The target is Protein FAM240B-like, from Clupeocephala.

Target sequence: MSSALVHDKLFIKSFWEQKINTHTHMIEAEEERRKRSALLKLRDEWLTRMENRTKHLKNFGDNRGGNPTAN

Starting binder sequence: NLIKEINEYKKDFKKIVKILKKFFKSKKSLGKKERIRNLKDAIDFLKDFKEEIYNDKVLIKSKSKDVKSFRKEMLKQSSKYIKKAKSKVKKILN

The predicted pose of the binder on its target:
Amino acid sequence: MSSALVHDKLFIKSFWEQKINTHTHMIEAEEERRKRSALLKLRDEWLTRMENRTKHLKNFGDNRGGNPTAN
Amino acid sequence: NLIKEINEYKKDFKKIVKILKKFFKSKKSLGKKERIRNLKDAIDFLKDFKEEIYNDKVLIKSKSKDVKSFRKEMLKQSSKYIKKAKSKVKKILN
Repeated sequence: MSSALVHDKLFIKSFWEQKINTHTHMIEAEEERRKRSALLKLRDEWLTRMENRTKHLKNFGDNRGGNPTAN
Repeated sequence: NLIKEINEYKKDFKKIVKILKKFFKSKKSLGKKERIRNLKDAIDFLKDFKEEIYNDKVLIKSKSKDVKSFRKEMLKQSSKYIKKAKSKVKKILN
């Protein structure tokens, strides 16, 4: 195998290794963004549920007897 | 219903911790800034959860031994994971 052919193979291998590493990093970063997005969505939904639960409990718990009027 | 509320808290906590544990396994190649941001977002969520448990008047006013134990355990576990996440942030910064 000629010396020029060996150098071309090493250059092509190094080029593809660098491209694979960059692509792998992009995939990993995207996965982390999805995990963070899922966390933030869960927090927003949870805070909304807690706010509604607190308002509901306050309204009925503080209603001091809670009887419906006869009309 | 109190039992239903307790079970919802348990389910919520499990979901938060599951995501936090995934952040503990984040690849170092991701970079420090993004890893810390993710951990801090999870810490903020755990703090909100802990505060909600702490201030829940239905849990506070209950005379049930099981409810008191649940509240105490949830506060303990929330604090534990907040500490773990903060320790991880410190390690990433160093």

Every structure and binding outcome here is a computed prediction, not a measurement.

## Design 1: F23E and F45D

The starting binder is our first reference, the design to beat. In its first helix, F23 packs against the target's K35, R36 and L39. In its second, F45 lies against target L39, L42, R43 and W46. Do F23E and F45D leave binding better or worse?

Prediction: Far worse. No reliable complex emerges. Putting negative charges where aromatic rings meet a largely hydrophobic surface is probably costly.

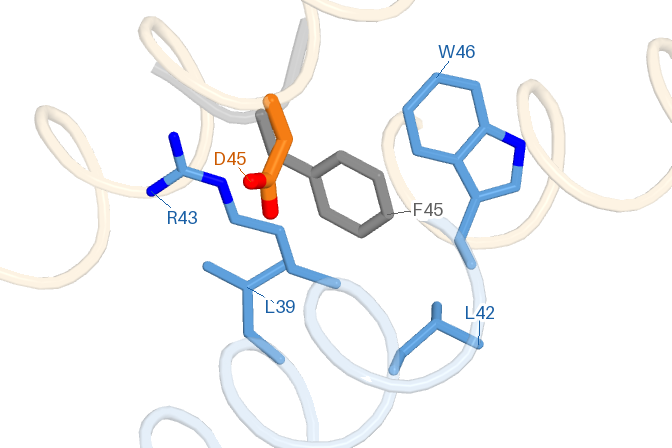
F45D overlaid on the reference pose near target L39, L42, R43 and W46, with the old side chain gray, the new one orange and target residues blue. In every panel, a dashed line is a polar contact in that particular model; only those that persist from model to model count as bonds in the text.

## Design 2: E8S, K27Q and E52M

Binder E8 forms a salt bridge with target R53, loop residue K27 touches target E28, and E52 rests on target W46 and M50. Keep or cut E8S, K27Q and E52M?

Prediction: Cut; binding worsens sharply. The binder's placement becomes uncertain, leaving no contacts to show which substitution is responsible.

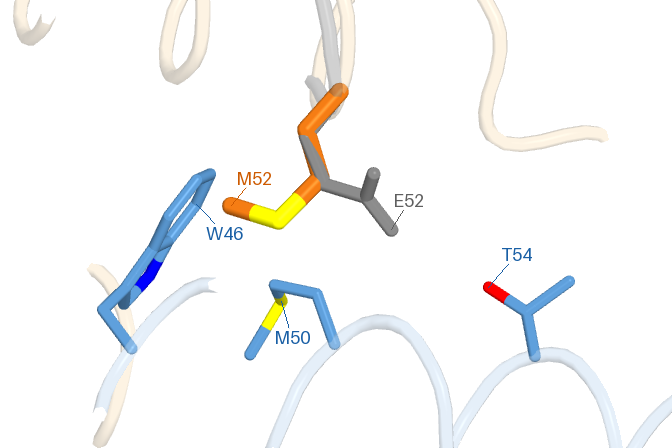
E52M overlaid on the reference pose near target W46, M50 and T54.

## Design 3: K27V and D48W

Binder K27 touches target E28, while D48 pairs with target R43 and packs on W46. Are K27V and D48W harmful or helpful?

Prediction: Very harmful, apparently. There is no dependable pose to inspect, though losing charges that complement the target, or adding tryptophan's bulk, could be to blame.

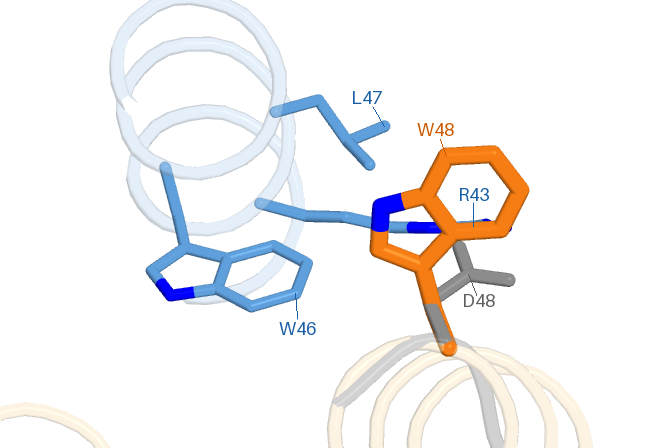
D48W overlaid on the reference pose near target R43, W46 and L47.

## Design 4: I19L, F23L and L30K

Binder I19 touches target A38 and L39, F23 covers target K35, R36 and L39, and L30 meets target A29 and E32. Is binding gained or reduced with I19L, F23L and L30K?

Prediction: Neither; it is about unchanged, so the reference stays. L19 additionally reaches target L42, L23 retains only K35, and K30 shifts to target H25 and a hydrogen bond with N21. Gains and losses may cancel.

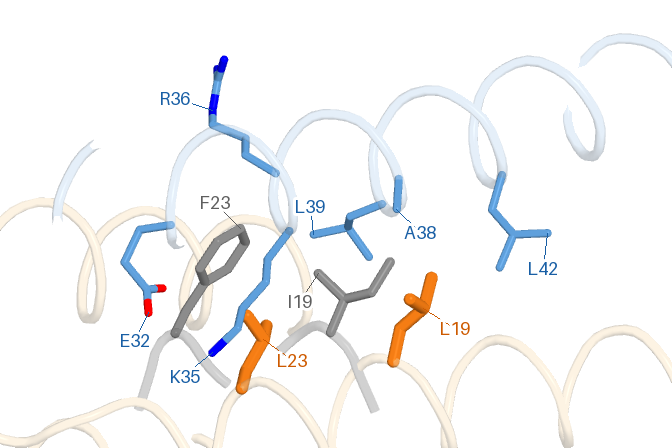
I19L and F23L beside target E32, K35, R36, A38, L39 and L42.

## Design 5: F45R and E52W

Binder F45 and E52 both touch target W46, with F45 also covering L39, L42 and R43, and E52 reaching M50. How do F45R and E52W rate?

Prediction: Most likely very harmful. The model finds no convincing arrangement. Arginine would bring positive charge to the target's leucines and R43, a plausible mismatch, though E52W may contribute.

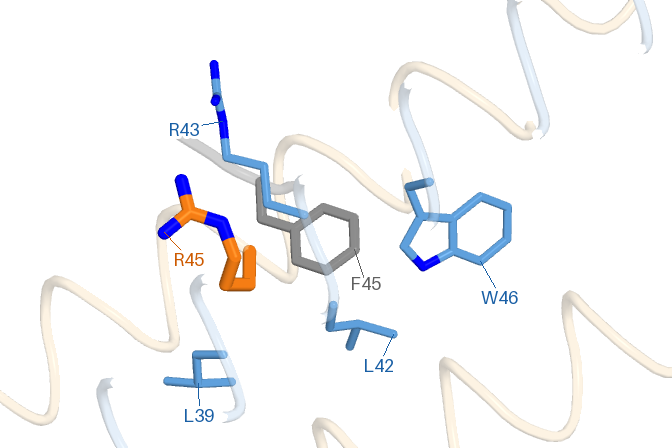
F45R beside target L39, L42, R43 and W46.

## Design 6: D41L

Binder D41, in the second helix, forms a salt bridge with target R36. Does D41L make a weaker binder?

Prediction: Stronger, in fact, and this becomes the reference. L41 packs against target R36, and binder L30 gains contact with target E28. Arginine has a hydrocarbon stem beneath its charged tip, and with target L39 and L40 nearby, this spot seems to suit a nonpolar partner better than a counter-charge.

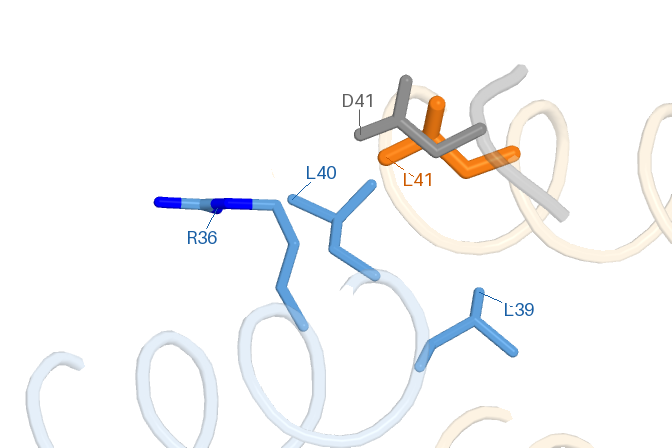
D41L beside target R36, L39 and L40.

## Design 7: E8T and F23Y

In the new reference, binder E8 still pairs with target R53, and F23 touches target E32, K35, R36 and L39. Do E8T and F23Y leave binding better or worse?

Prediction: Much worse, with no trustworthy pose. Threonine is a poor helix former and tyrosine adds a hydroxyl to accommodate, but their effects cannot be separated.

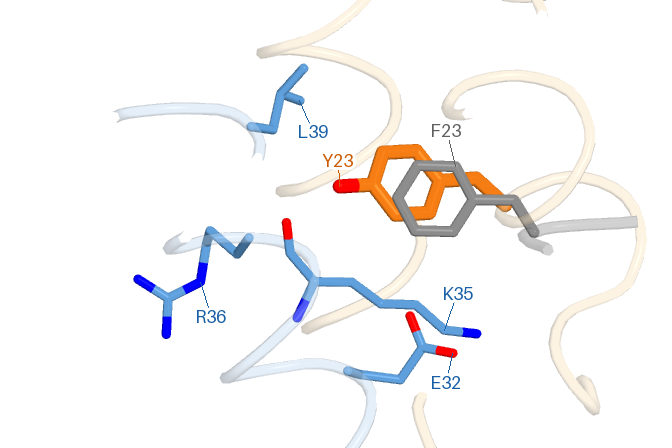
F23Y beside target E32, K35, R36 and L39.

## Design 8: F23W

Binder F23 sits against target E32, K35, R36 and L39. What is the call on F23W alone: keep, cut or indifferent?

Prediction: Cut; binding worsens. W23 holds the packing on K35, R36 and L39 and hydrogen-bonds to E32. Some new contacts appear elsewhere, but binder S26 loses its hydrogen bond to target E32, and binder E8 its salt bridge to target R53. The larger ring may nudge the interface out of alignment.

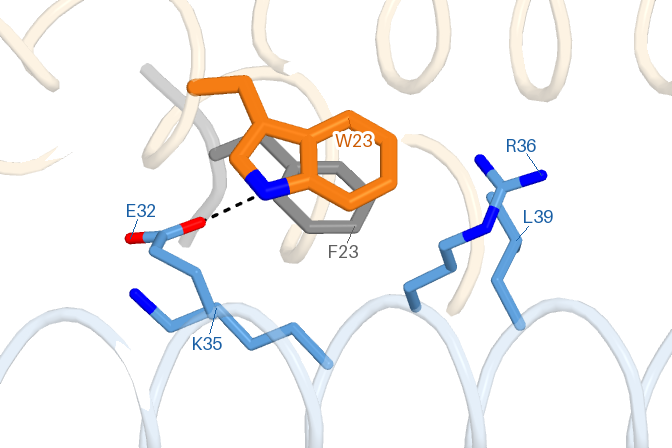
F23W beside target E32, K35, R36 and L39.

## Design 9: E8Q

Binder E8 pairs with target R53, and E8Q removes its charge while preserving its size. Harmful or helpful?

Prediction: Neither, apparently, and the reference stands. Q8 packs on target R49 instead, and binder D12 loses its hydrogen bond to target W46. The salt bridge to R53 looks dispensable, at least with glutamine in its place.

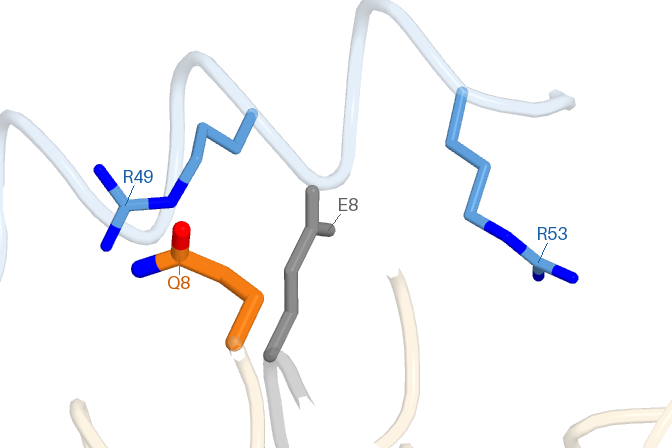
E8Q beside target R49 and R53.

## Design 10: S26N, F45D and E52M

Binder S26 hydrogen-bonds to target E32, F45 covers target L39, L42, R43 and W46, and E52 touches target W46 and M50. Is binding gained or reduced with S26N, F45D and E52M?

Prediction: Greatly reduced, and the pose is unresolved. Aspartate on a hydrophobic patch is again a suspect, but E52M also appeared in an earlier steep decline.

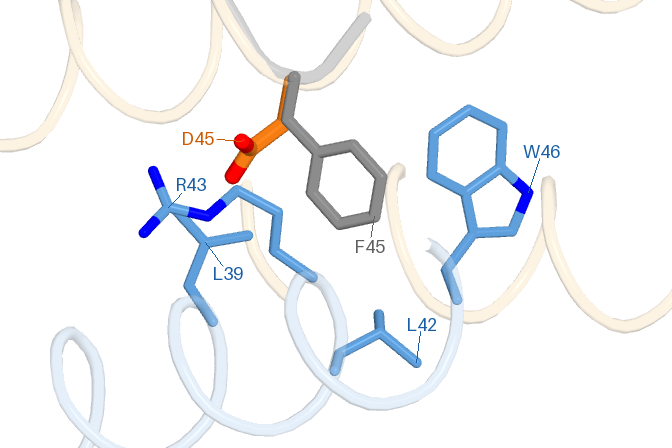
F45D overlaid on the reference pose near target L39, L42, R43 and W46.

## Design 11: E8Q, Y9Q and L30V

Binder E8 and Y9 both engage target R53, by salt bridge and hydrogen bond respectively, while L30 touches target E28, A29 and E32. How do E8Q, Y9Q and L30V rate?

Prediction: Beneficial, most likely, and all three carry forward. Q8 rests on target R49, Q9 hydrogen-bonds to W46 and packs on M50, and V30 keeps only E32. Binder D56 picks up a salt bridge with target R53. Since E8Q alone was neutral, the gain probably involves Y9Q, L30V or the combination.

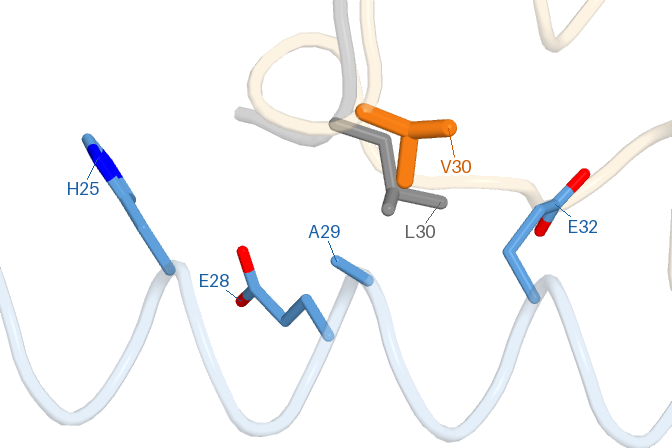
L30V beside target H25, E28, A29 and E32.

## Design 12: Q8Y, K15W and F45I

Binder Q8 touches target R49, K15 touches target L42, and F45 spans target L39, L42, R43 and W46. Do Q8Y, K15W and F45I weaken the binder?

Prediction: Yes, severely, with no credible complex. Isoleucine may not replace a flat ring despite being hydrophobic, or the new aromatics may crowd the interface.

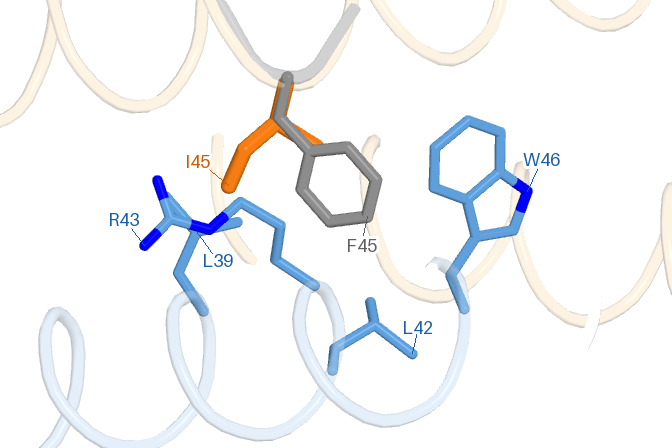
F45I overlaid on the reference pose near target L39, L42, R43 and W46.

## Design 13: K15L

Binder K15, in the first helix, lies against target L42. Does K15L leave binding better or worse?

Prediction: Neither; binding looks about equal, so K15 stays. Leucine makes the same contact, suggesting that lysine's hydrocarbon stem already does the job.

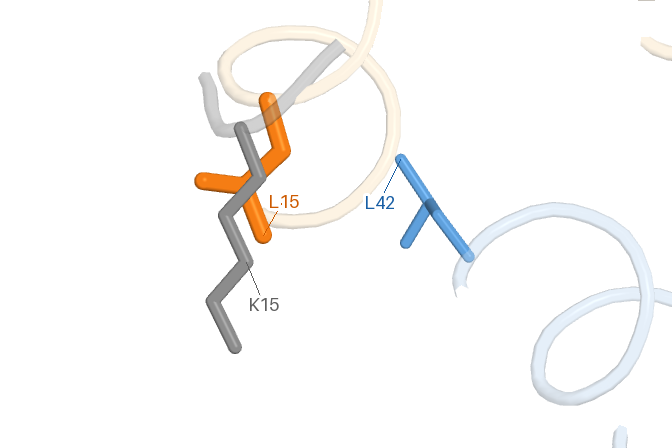
K15L beside target L42.

## Design 14: E5Y and K22G

Binder E5 forms a salt bridge with target R53, and K22 packs against target K35. Keep or cut E5Y and K22G?

Prediction: Keep; binding improves, giving a new reference. Y5 packs on target M50 and R53, and the backbone of G22 hydrogen-bonds to target K35. An aromatic ring suits both methionine and arginine, while glycine removes a positive charge beside another. Either substitution could account for the gain.

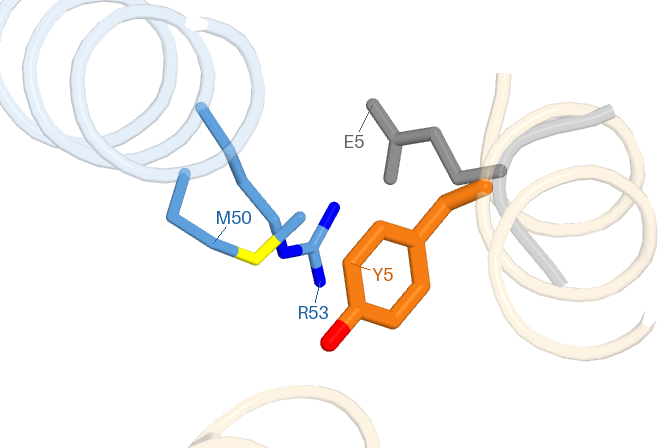
E5Y beside target M50 and R53.

## Design 15: Y5S, N38L and E52M

Binder Y5 rests on target M50 and R53, N38 hydrogen-bonds to target E32 and R36, and E52 touches target W46 and M50. Are Y5S, N38L and E52M harmful or helpful?

Prediction: Very harmful, apparently. S5 hydrogen-bonds to R53 but gives up the ring's packing, L38 touches E32 and R36 without hydrogen bonds, and M52 retains the old contacts. Binder Q9 also loses its bond to target W46. The lost packing and hydrogen bonds offer a likely explanation, though M52 is not cleared.

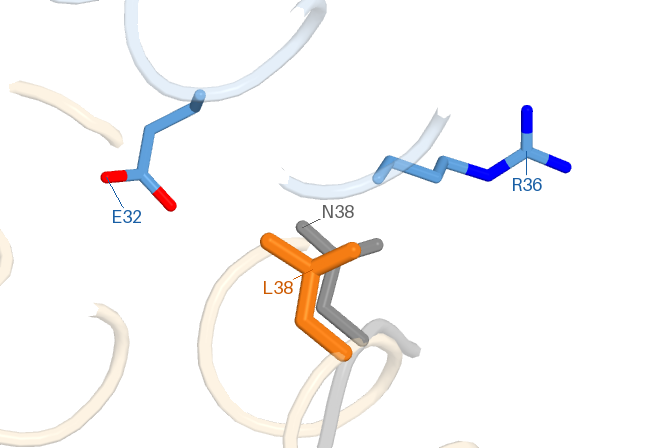
N38L beside target E32 and R36.

## Design 16: S29N, F45R and F49L

Binder S29 touches target H25 and hydrogen-bonds to E28. F45 covers target L39, L42, R43 and W46, with F49 also on W46. Is binding gained or reduced with S29N, F45R and F49L?

Prediction: Sharply reduced. N29 preserves serine's contacts, but R45 retains only target R43, bringing like charges together, and L49 scarcely reaches W46. Losing the aromatic cover over this patch is the probable cause.

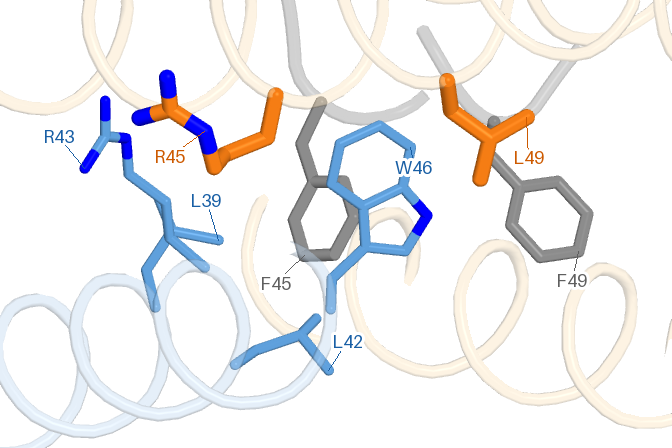
F45R and F49L beside target L39, L42, R43 and W46.

## Design 17: K15R

Binder K15 still packs on target L42. How does K15R rate?

Prediction: Neutral, most likely, so the reference stays. R15 keeps the L42 contact and approaches the like-charged target R49 without evident cost. As with leucine, some hydrocarbon against L42 seems sufficient.

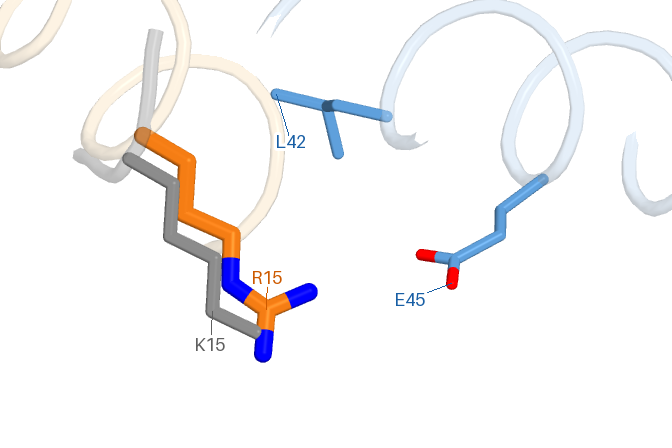
K15R beside target L42 and E45.

## What the target wants

Design 14 is the best overall, carrying E5Y, E8Q, Y9Q, K22G, L30V and D41L. It is predicted to bind far better than the start, with a confidently modelled interface.

Final binder sequence: NLIKYINQQKKDFKKIVKILKGFFKSKKSVGKKERIRNLKLAIDFLKDFKEEIYNDKVLIKSKSKDVKSFRKEMLKQSSKYIKKAKSKVKKILN

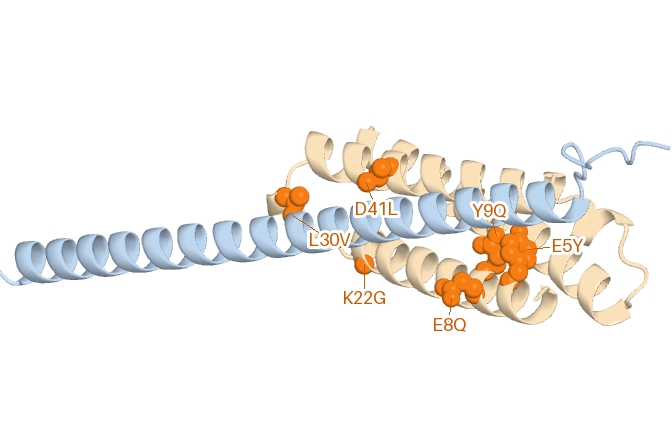
The final complex, with the target pale blue, the binder pale orange and side chains that differ from the start as orange spheres.

The predictions favor a hydrophobic center, with binder F45 and F49 over the target's L39, L42, R43 and W46 patch, and I19 on target A38 and L39. Every design replacing F45 fares far worse, as does every design replacing E52, although neither is ever changed alone. The clearest single gain is leucine at binder position 41, against target R36 and, in the final model, L39 and L40.

Toward one end, the favored design places Y5 on target M50 and R53, with Q9 hydrogen-bonding to W46. Toward the other, it keeps polar S26, S29 and N38 bonded to the target's E28, E32 and R36, and the G22 backbone bonded to K35. Binder position 15 accepts lysine, leucine or arginine, and position 8 does equally well with glutamate or glutamine.

The predictions argue against charge at binder position 45, tryptophan at 23, and protecting every salt bridge: against this target's arginines, close packing can serve as well as an opposite charge, and sometimes better.